# Editing a minibinder against a nuclear transport factor 2 family protein

This site poses a problem of mixed chemistry. The target, a nuclear transport factor 2 family protein, presents a helix carrying both nonpolar and polar side chains, next to strands where aromatic rings lie among acids and bases. A binder has to cover the greasy surfaces without leaving nearby charges short of partners.

Target sequence: MTSDERLSTAVDIYFRALHGCDGDLLDAVFHPTASLFDVDDGYVRVDPYPIWRQEVVSRPSPAAAGQQRDDNVVAVHWLSASCATVHVRLRILDQIFVDHLSFVLDDGRFRIVAKTWHLERTT

Starting binder, 68 residues: RPFEVLATLIQRNFKGNHVAYFLVKVKGEFRIASVELDKSVDEEDVEELALEVVDEMVKNGTLPRQSH

The starting binder lays three strands against the target around Pro48, Ile51 and Glu55, while its C-terminal loop reaches toward target Asp40, Lys115 and Trp117. Every structure and outcome here comes from computational prediction, and no binding was measured. Each variant is built on the best design so far, and all edits are to the binder.

## Leucine 9 to histidine, tyrosine 21 to valine, arginine 65 to valine

As long as these edits are included, the binder is predicted to underperform the starting design. In the loop, Val65 loses the arginine's salt bridges to target Asp38 and Asp40, keeping only a backbone hydrogen bond to Arg45. On the strands, His9 and Val21 both touch target Pro48 and Ile51, but a polar ring and a small side chain may cover them less well. Any of the three could be responsible.

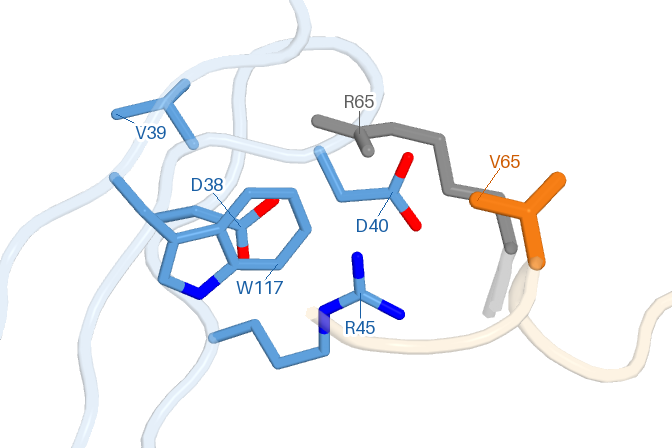
Arginine 65 to valine near target Asp38, Asp40 and Arg45, with the old side chain gray, the new one orange and target residues blue. The close-ups each come from a single predicted structure, whose polar contacts are dashed; the discussion ignores those that don't recur across predictions.

## Alanine 7 to phenylalanine, leucine 9 to arginine, isoleucine 32 to leucine

The predicted binding outcome, against the starting design, is a large loss. Ile32, on the third strand, packs against target Asp47, Ile51, Trp52 and Glu55; leucine reaches only Ile51 and Glu55. Phe7 trades target Gln54 for Ile51, and Arg9 leaves Pro48 for Pro50 and Ile51. Added bulk and altered branching may together spoil the fit.

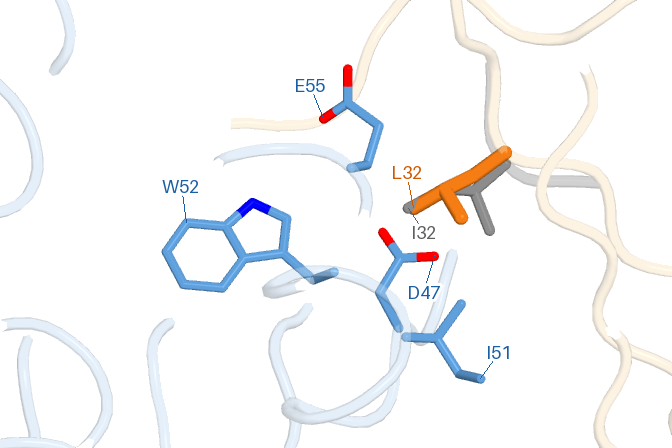
Isoleucine 32 to leucine, with target Asp47, Ile51, Trp52 and Glu55.

## Phenylalanine 30 to tyrosine, arginine 65 to lysine

In this variant, the modelled bond with the target is about as strong as in the starting design, which stays in place. Tyr30 packs on target Glu55 and Ser58 as phenylalanine does. Lys65 still lies against target Asp40 but forms neither salt bridge, suggesting that those pairings contribute less than they appear to.

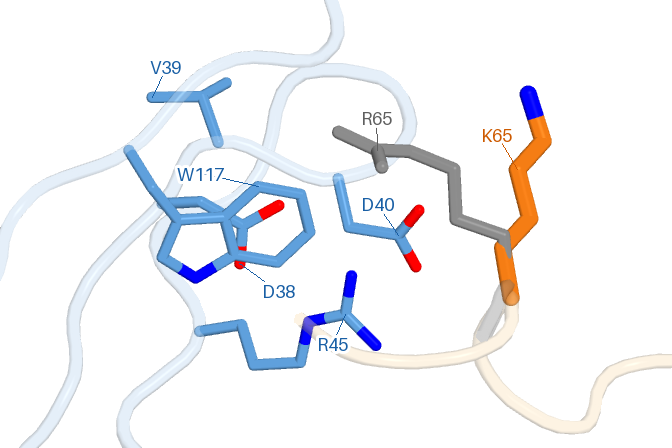
Arginine 65 to lysine, with target Asp38, Asp40 and Arg45.

## Tyrosine 21 to valine, histidine 68 to aspartate

This variant's predicted engagement with the target fades sharply. His68, the binder's last residue, packs among target Leu90, Phe97, Lys115 and Trp117 and hydrogen-bonds to Asp99. Aspartate gains a salt bridge to Lys115 and a hydrogen bond to target Tyr14, but loses most of that packing and brings negative charge close to Asp99. That looks a poor trade, although Val21 may share the cost.

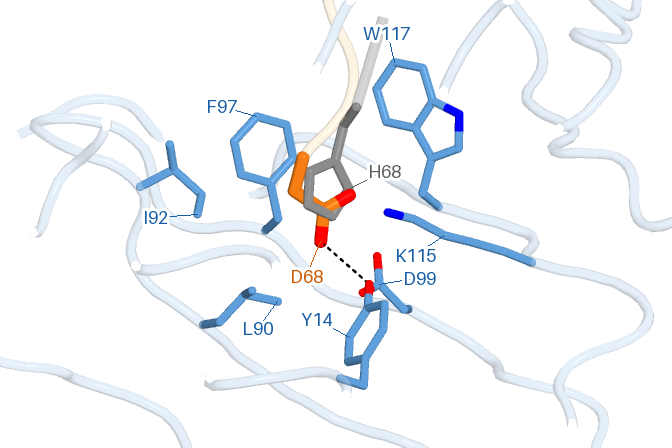
Histidine 68 to aspartate, with target Phe97, Asp99, Lys115 and Trp117.

## Threonine 8 to glutamate, serine 67 to arginine

With these edits included, the binder is expected to underperform the starting design. Position 8 hardly meets the target either way. Arg67 replaces serine's hydrogen bond to target Asp47 with salt bridges to Asp38 and Asp47, but also approaches the positive Arg45. Repulsion or crowding may outweigh the new pairings.

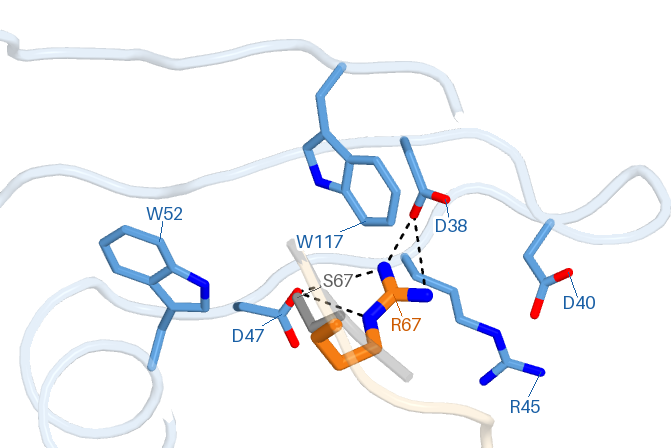
Serine 67 to arginine, with target Asp38, Arg45 and Asp47.

## Leucine 23 to alanine, glutamine 66 to proline

The computed binding outcome, relative to the starting design, is a gain. Ala23, on the second strand, keeps contact with target Ile51 and Glu55 but releases Gln54, while binder Phe30 now also reaches target Arg59 and Pro60. Gln66 only grazes the target, whereas Pro66 makes a backbone hydrogen bond to Arg45. Alanine may let the helix settle closer, and proline may stiffen the loop. Both edits carry forward.

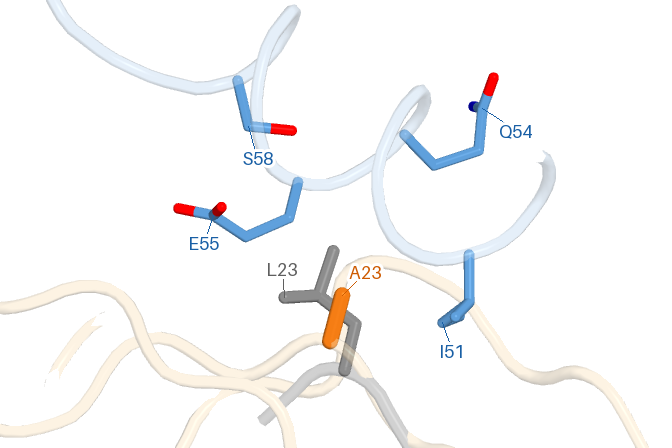
Leucine 23 to alanine, with target Ile51, Gln54 and Glu55.

## Tyrosine 21 to glutamate, arginine 65 to leucine

Here the predicted bond with the target is far weaker than in the best design so far. Glu21 still touches target Pro48 and Ile51, but puts a charge against nonpolar surface, which is usually costly. Leu65 packs on target Asp40 without the arginine's salt bridges. The two effects cannot be separated.

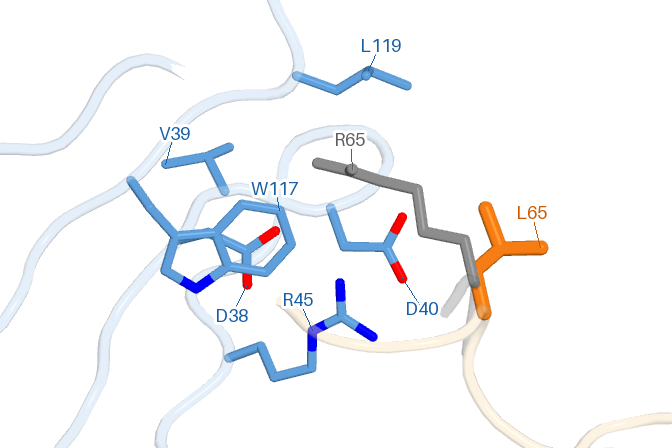
Arginine 65 to leucine, with target Asp38, Asp40 and Arg45.

## Glutamine 11 to glutamate, alanine 23 to leucine, proline 66 to glutamine

This variant's engagement with the target likely fades, according to the prediction. Restoring Leu23 and Gln66 regains contact with target Gln54, but removes position 66's hydrogen bond to Arg45 and Phe30's packing on Arg59 and Pro60. Position 11 only brushes target Pro48, so the reversals are the likelier cause.

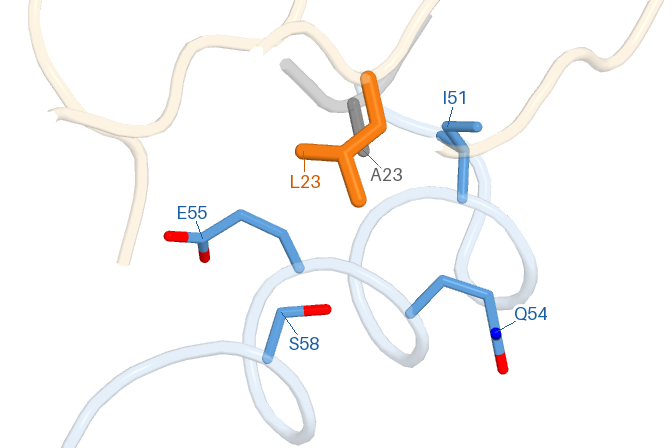
Alanine 23 to leucine, with target Ile51, Gln54 and Glu55.

## Tyrosine 21 to isoleucine, arginine 65 to aspartate

As long as this pair is present, the binder is predicted to fall far short of the best design so far. Asp65 turns an attraction to target Asp40 into a likely repulsion. Ile21 retains contact with target Pro48 and Ile51, though without a broad ring, and binder Ala23 loses touch with Ile51.

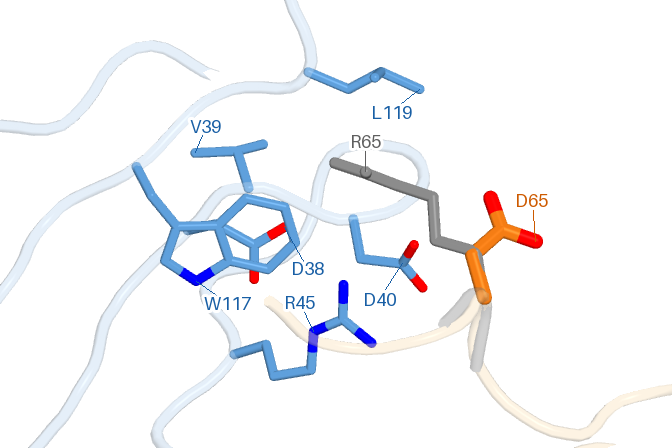
Arginine 65 to aspartate, with target Asp38, Asp40 and Arg45.

## Tyrosine 21 to isoleucine, arginine 65 to histidine

The modelled binding outcome, compared with the best design so far, is a loss. His65 forms no salt bridges but hydrogen-bonds to target Asp40, and binder Ala23 loses its packing on target Ile51 and Glu55. The previous variant also has Ile21 and fares worse, suggesting that histidine suits this acidic spot better than aspartate.

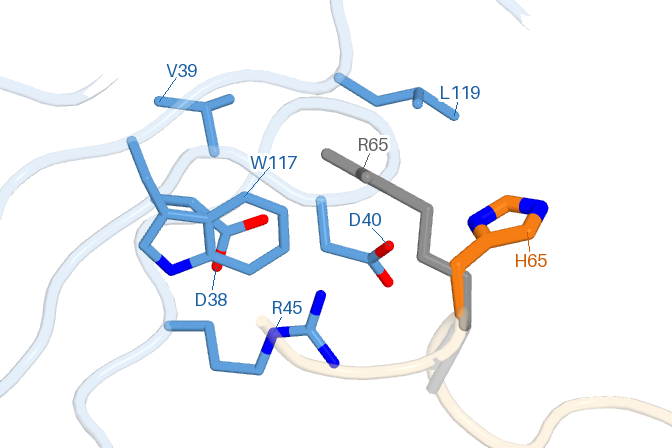
Arginine 65 to histidine, with target Asp38, Asp40 and Arg45.

## Leucine 6 to isoleucine, arginine 65 to methionine

In this variant, the computed bond is about as strong as in the best design so far, and neither edit is kept. Ile6 packs on target Ser58, which leucine only skims. Uncharged Met65 packs on target Asp40 and keeps the backbone bond to Arg45. Positive charge therefore seems dispensable here. Each earlier losing variant edited at 65 also replaced Tyr21, which casts suspicion on losing that ring.

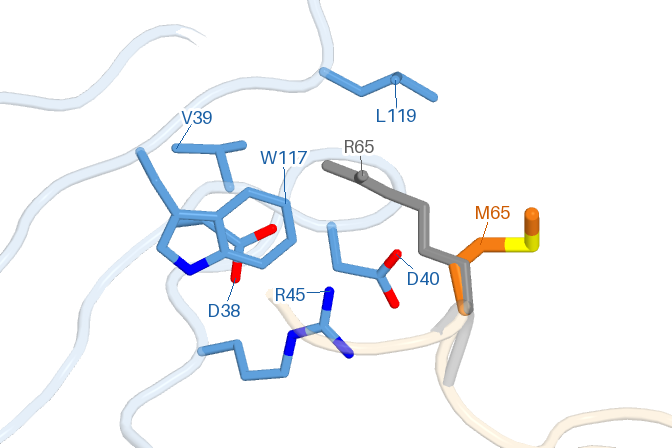
Arginine 65 to methionine, with target Asp38, Asp40 and Arg45.

## Proline 66 to glutamate, histidine 68 to tyrosine

This variant's predicted engagement with the target drops steeply. Glu66 gains a salt bridge to target Arg59 but sits near the negative Glu55. Tyr68 packs on target Arg59, Ile92, Phe97 and Trp117, yet loses histidine's side-chain hydrogen bonds to Asp99 and Lys115. A ring alone may not satisfy this pocket, though removing the proline could also matter.

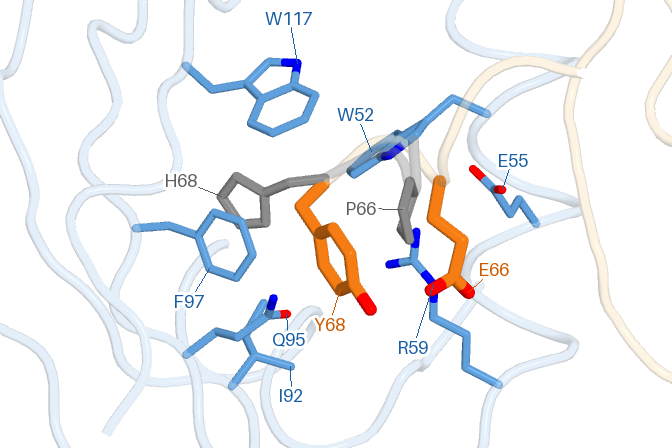
Histidine 68 to tyrosine and proline 66 to glutamate, with target Glu55, Arg59, Phe97 and Trp117.

## Phenylalanine 30 to tyrosine, arginine 31 to valine, serine 67 to lysine

With these three edits, the binder is expected to trail the best design so far by a wide margin. Tyr30 adds a hydrogen bond to the backbone of target Ser58, and position 31 stays peripheral. Lys67 pairs with target Asp47 but approaches Arg45, and binder Pro64 and Pro66 both lose their contacts with Arg45. As with arginine, a long positive side chain at 67 seems to unsettle the loop.

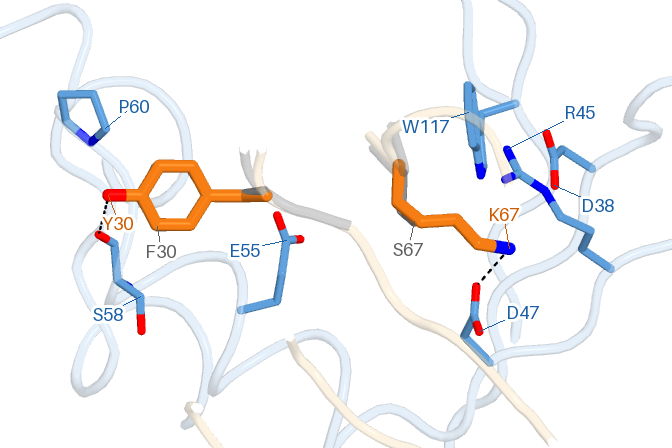
Serine 67 to lysine and phenylalanine 30 to tyrosine, with target Arg45, Asp47 and Ser58.

## Phenylalanine 30 to tyrosine, arginine 65 to lysine, with Ala23 and Pro66 present

Against the best design so far, the predicted binding outcome is a gain, and both edits carry forward. Lys65 packs on target Asp40 without salt bridges, and binder Ser67 gains a hydrogen bond to target Arg45. Tyr30 hydrogen-bonds to the backbone of target Ser58, which it does not do when this pair is tried on the starting design. Ala23 and Pro66 may position it better, so an edit's value can depend on its background.

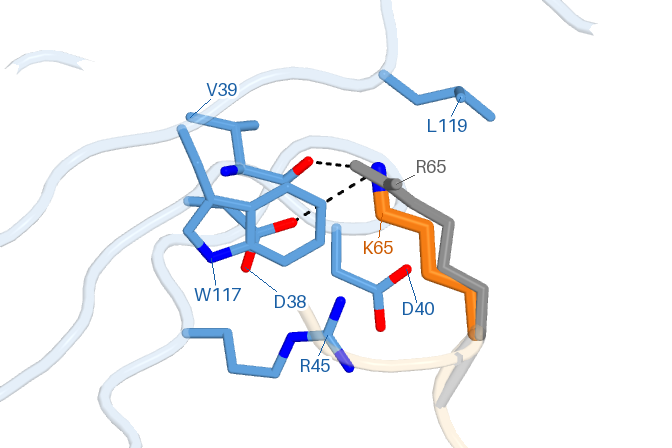
Arginine 65 to lysine, with target Asp38, Asp40 and Arg45.

## Tyrosine 21 to asparagine, tyrosine 30 to tryptophan, histidine 68 to asparagine

The predicted bond with the target is far weaker than in the best design so far. The binder cannot be placed reliably, so no new contacts can explain the result. Removing the rings that cover target Pro48 and Ile51 and fill the Phe97 pocket is a plausible cause, but Trp30 cannot be ruled out.

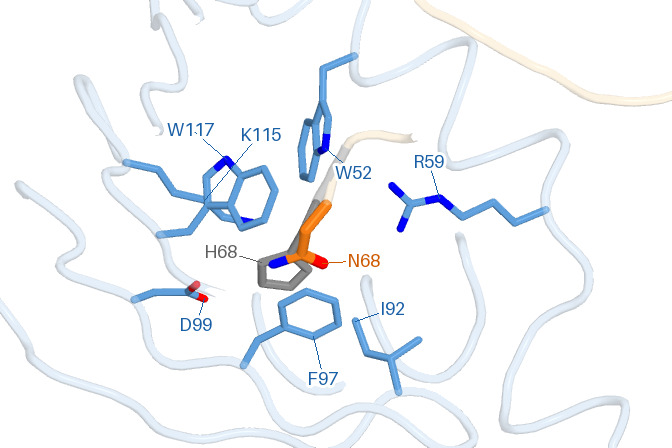
Histidine 68 to asparagine, with target Phe97, Asp99, Lys115 and Trp117.

## Alanine 7 to glycine, tyrosine 21 to tryptophan, tyrosine 30 to asparagine

This variant's modelled engagement with the target intensifies, and all three edits carry forward. Trp21 keeps a ring over target Pro48 and Ile51 and adds a hydrogen bond to the Val46 backbone. Asn30 gives up tyrosine's broad packing but hydrogen-bonds to both the side chain and backbone of target Glu55. Gly7 largely releases target Gln54, while binder Leu6 settles onto Ser58. The new hydrogen bonds may help, but no edit is isolated.

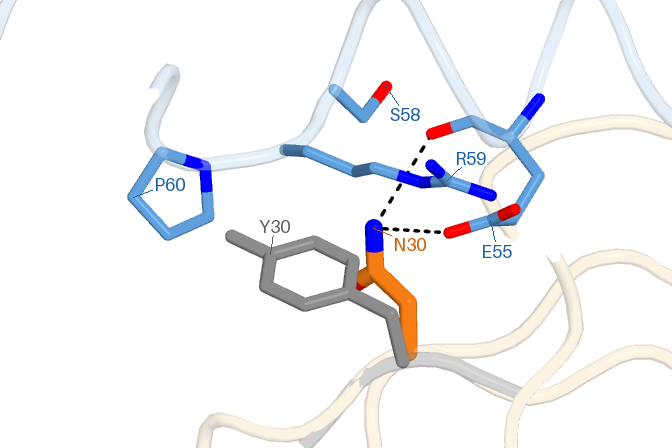
Tyrosine 30 to asparagine, with target Glu55, Ser58, Arg59 and Pro60.

## Alanine 23 to leucine, proline 66 to glutamine

As long as these reversals are included, the binder is predicted to underperform the best design so far. Leu23 again reaches target Gln54, and Gln66 loses proline's backbone bond to Arg45. Binder Asn30 trades both hydrogen bonds to target Glu55 for one to Ser58. This supports Ala23 and Pro66 as a pair, without showing which matters more.

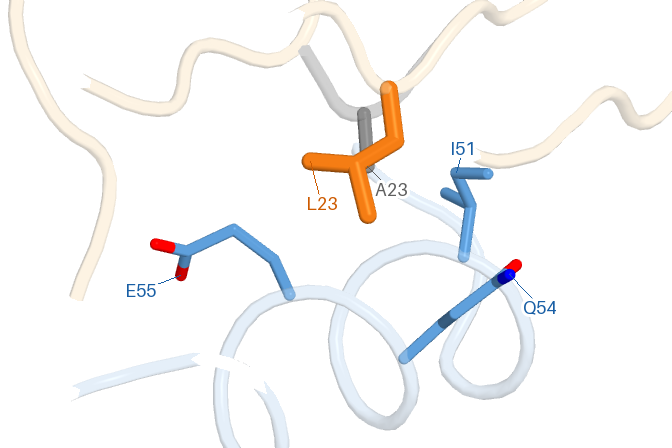
Alanine 23 to leucine, with target Ile51, Gln54 and Glu55.

## Phenylalanine 22 to tryptophan, alanine 23 to methionine, proline 66 to asparagine

The computed binding outcome, relative to the best design so far, is a large loss. Met23 shifts from target Ile51 to Gln54, and Asn66 bonds to Glu55 instead of Arg45. Binder Asn30 again loses its hydrogen bonds to Glu55, consistent with bulk at 23 disturbing the fit. Trp22 makes no lasting contact with the target, so any effect is probably indirect.

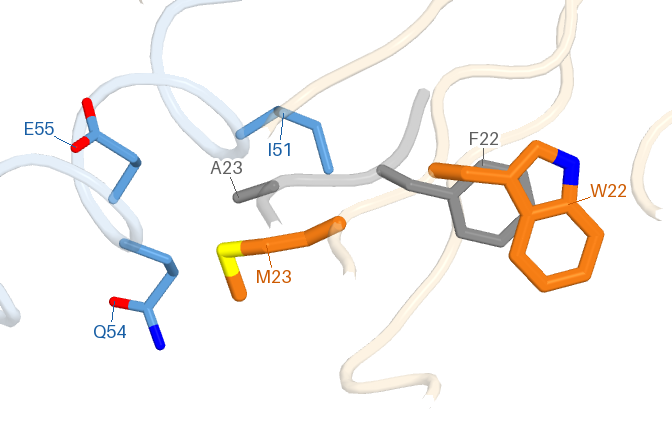
Alanine 23 to methionine and phenylalanine 22 to tryptophan, with target Ile51, Gln54 and Glu55.

## Proline 64 to serine, proline 66 to asparagine

In this variant, the predicted bond is weaker than in the best design so far. Ser64 still packs on target Arg45 and Asn66 keeps the backbone bond to it, so contacts do not explain the loss. Without two prolines, the loop may be more flexible and costlier to hold in place.

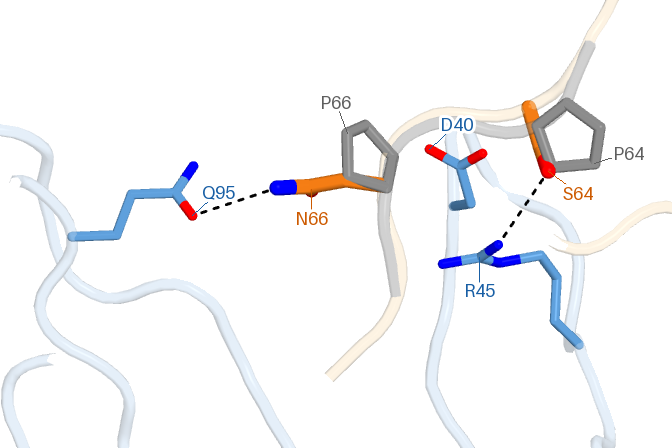
Proline 66 to asparagine and proline 64 to serine, with target Asp40, Arg45 and Gln95.

## The final design

The best design overall is the variant that introduces Gly7, Trp21 and Asn30, inheriting Ala23, Lys65 and Pro66. It is predicted to bind far better than the starting design, with a confidently modelled interface.

Final sequence: RPFEVLGTLIQRNFKGNHVAWFAVKVKGENRIASVELDKSVDEEDVEELALEVVDEMVKNGTLPKPSH

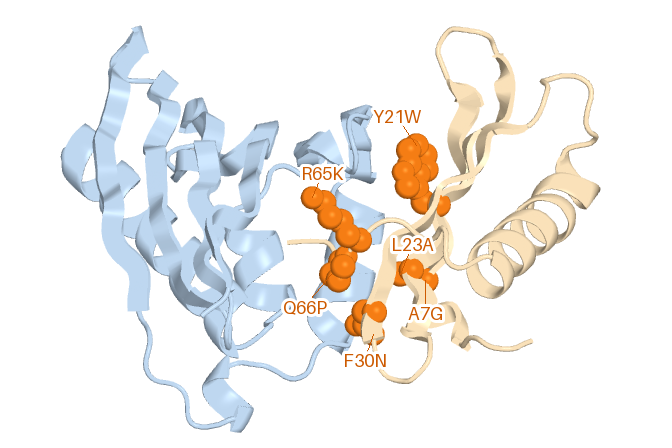
The final complex, with the target pale blue, the binder pale orange and side chains that differ from the start as orange spheres.

## What this target wants from a binder

Because edits always come in groups, these preferences are inferences. On the binder's strands, the predictions favor a large aromatic at 21 over target Pro48 and Ile51, supported by Leu9 and Ile32. They favor small residues at 7 and 23 against the target's helix. Position 30 accepts a ring, or an asparagine that hydrogen-bonds to target Glu55.

In the binder's loop, they favor prolines at 64 and 66, a small polar serine at 67, and His68, which combines packing on target Phe97 and Trp117 with hydrogen bonds to Asp99 and Lys115. Position 65 accepts long side chains, with lysine in the best design.

The predictions argue against nonaromatic residues at 21, bulk at 23, long positive side chains at 67, and acids at 65 or 68, beside target Asp40 and Asp99. Throughout, they favor close packing and well-placed hydrogen bonds over extra salt bridges.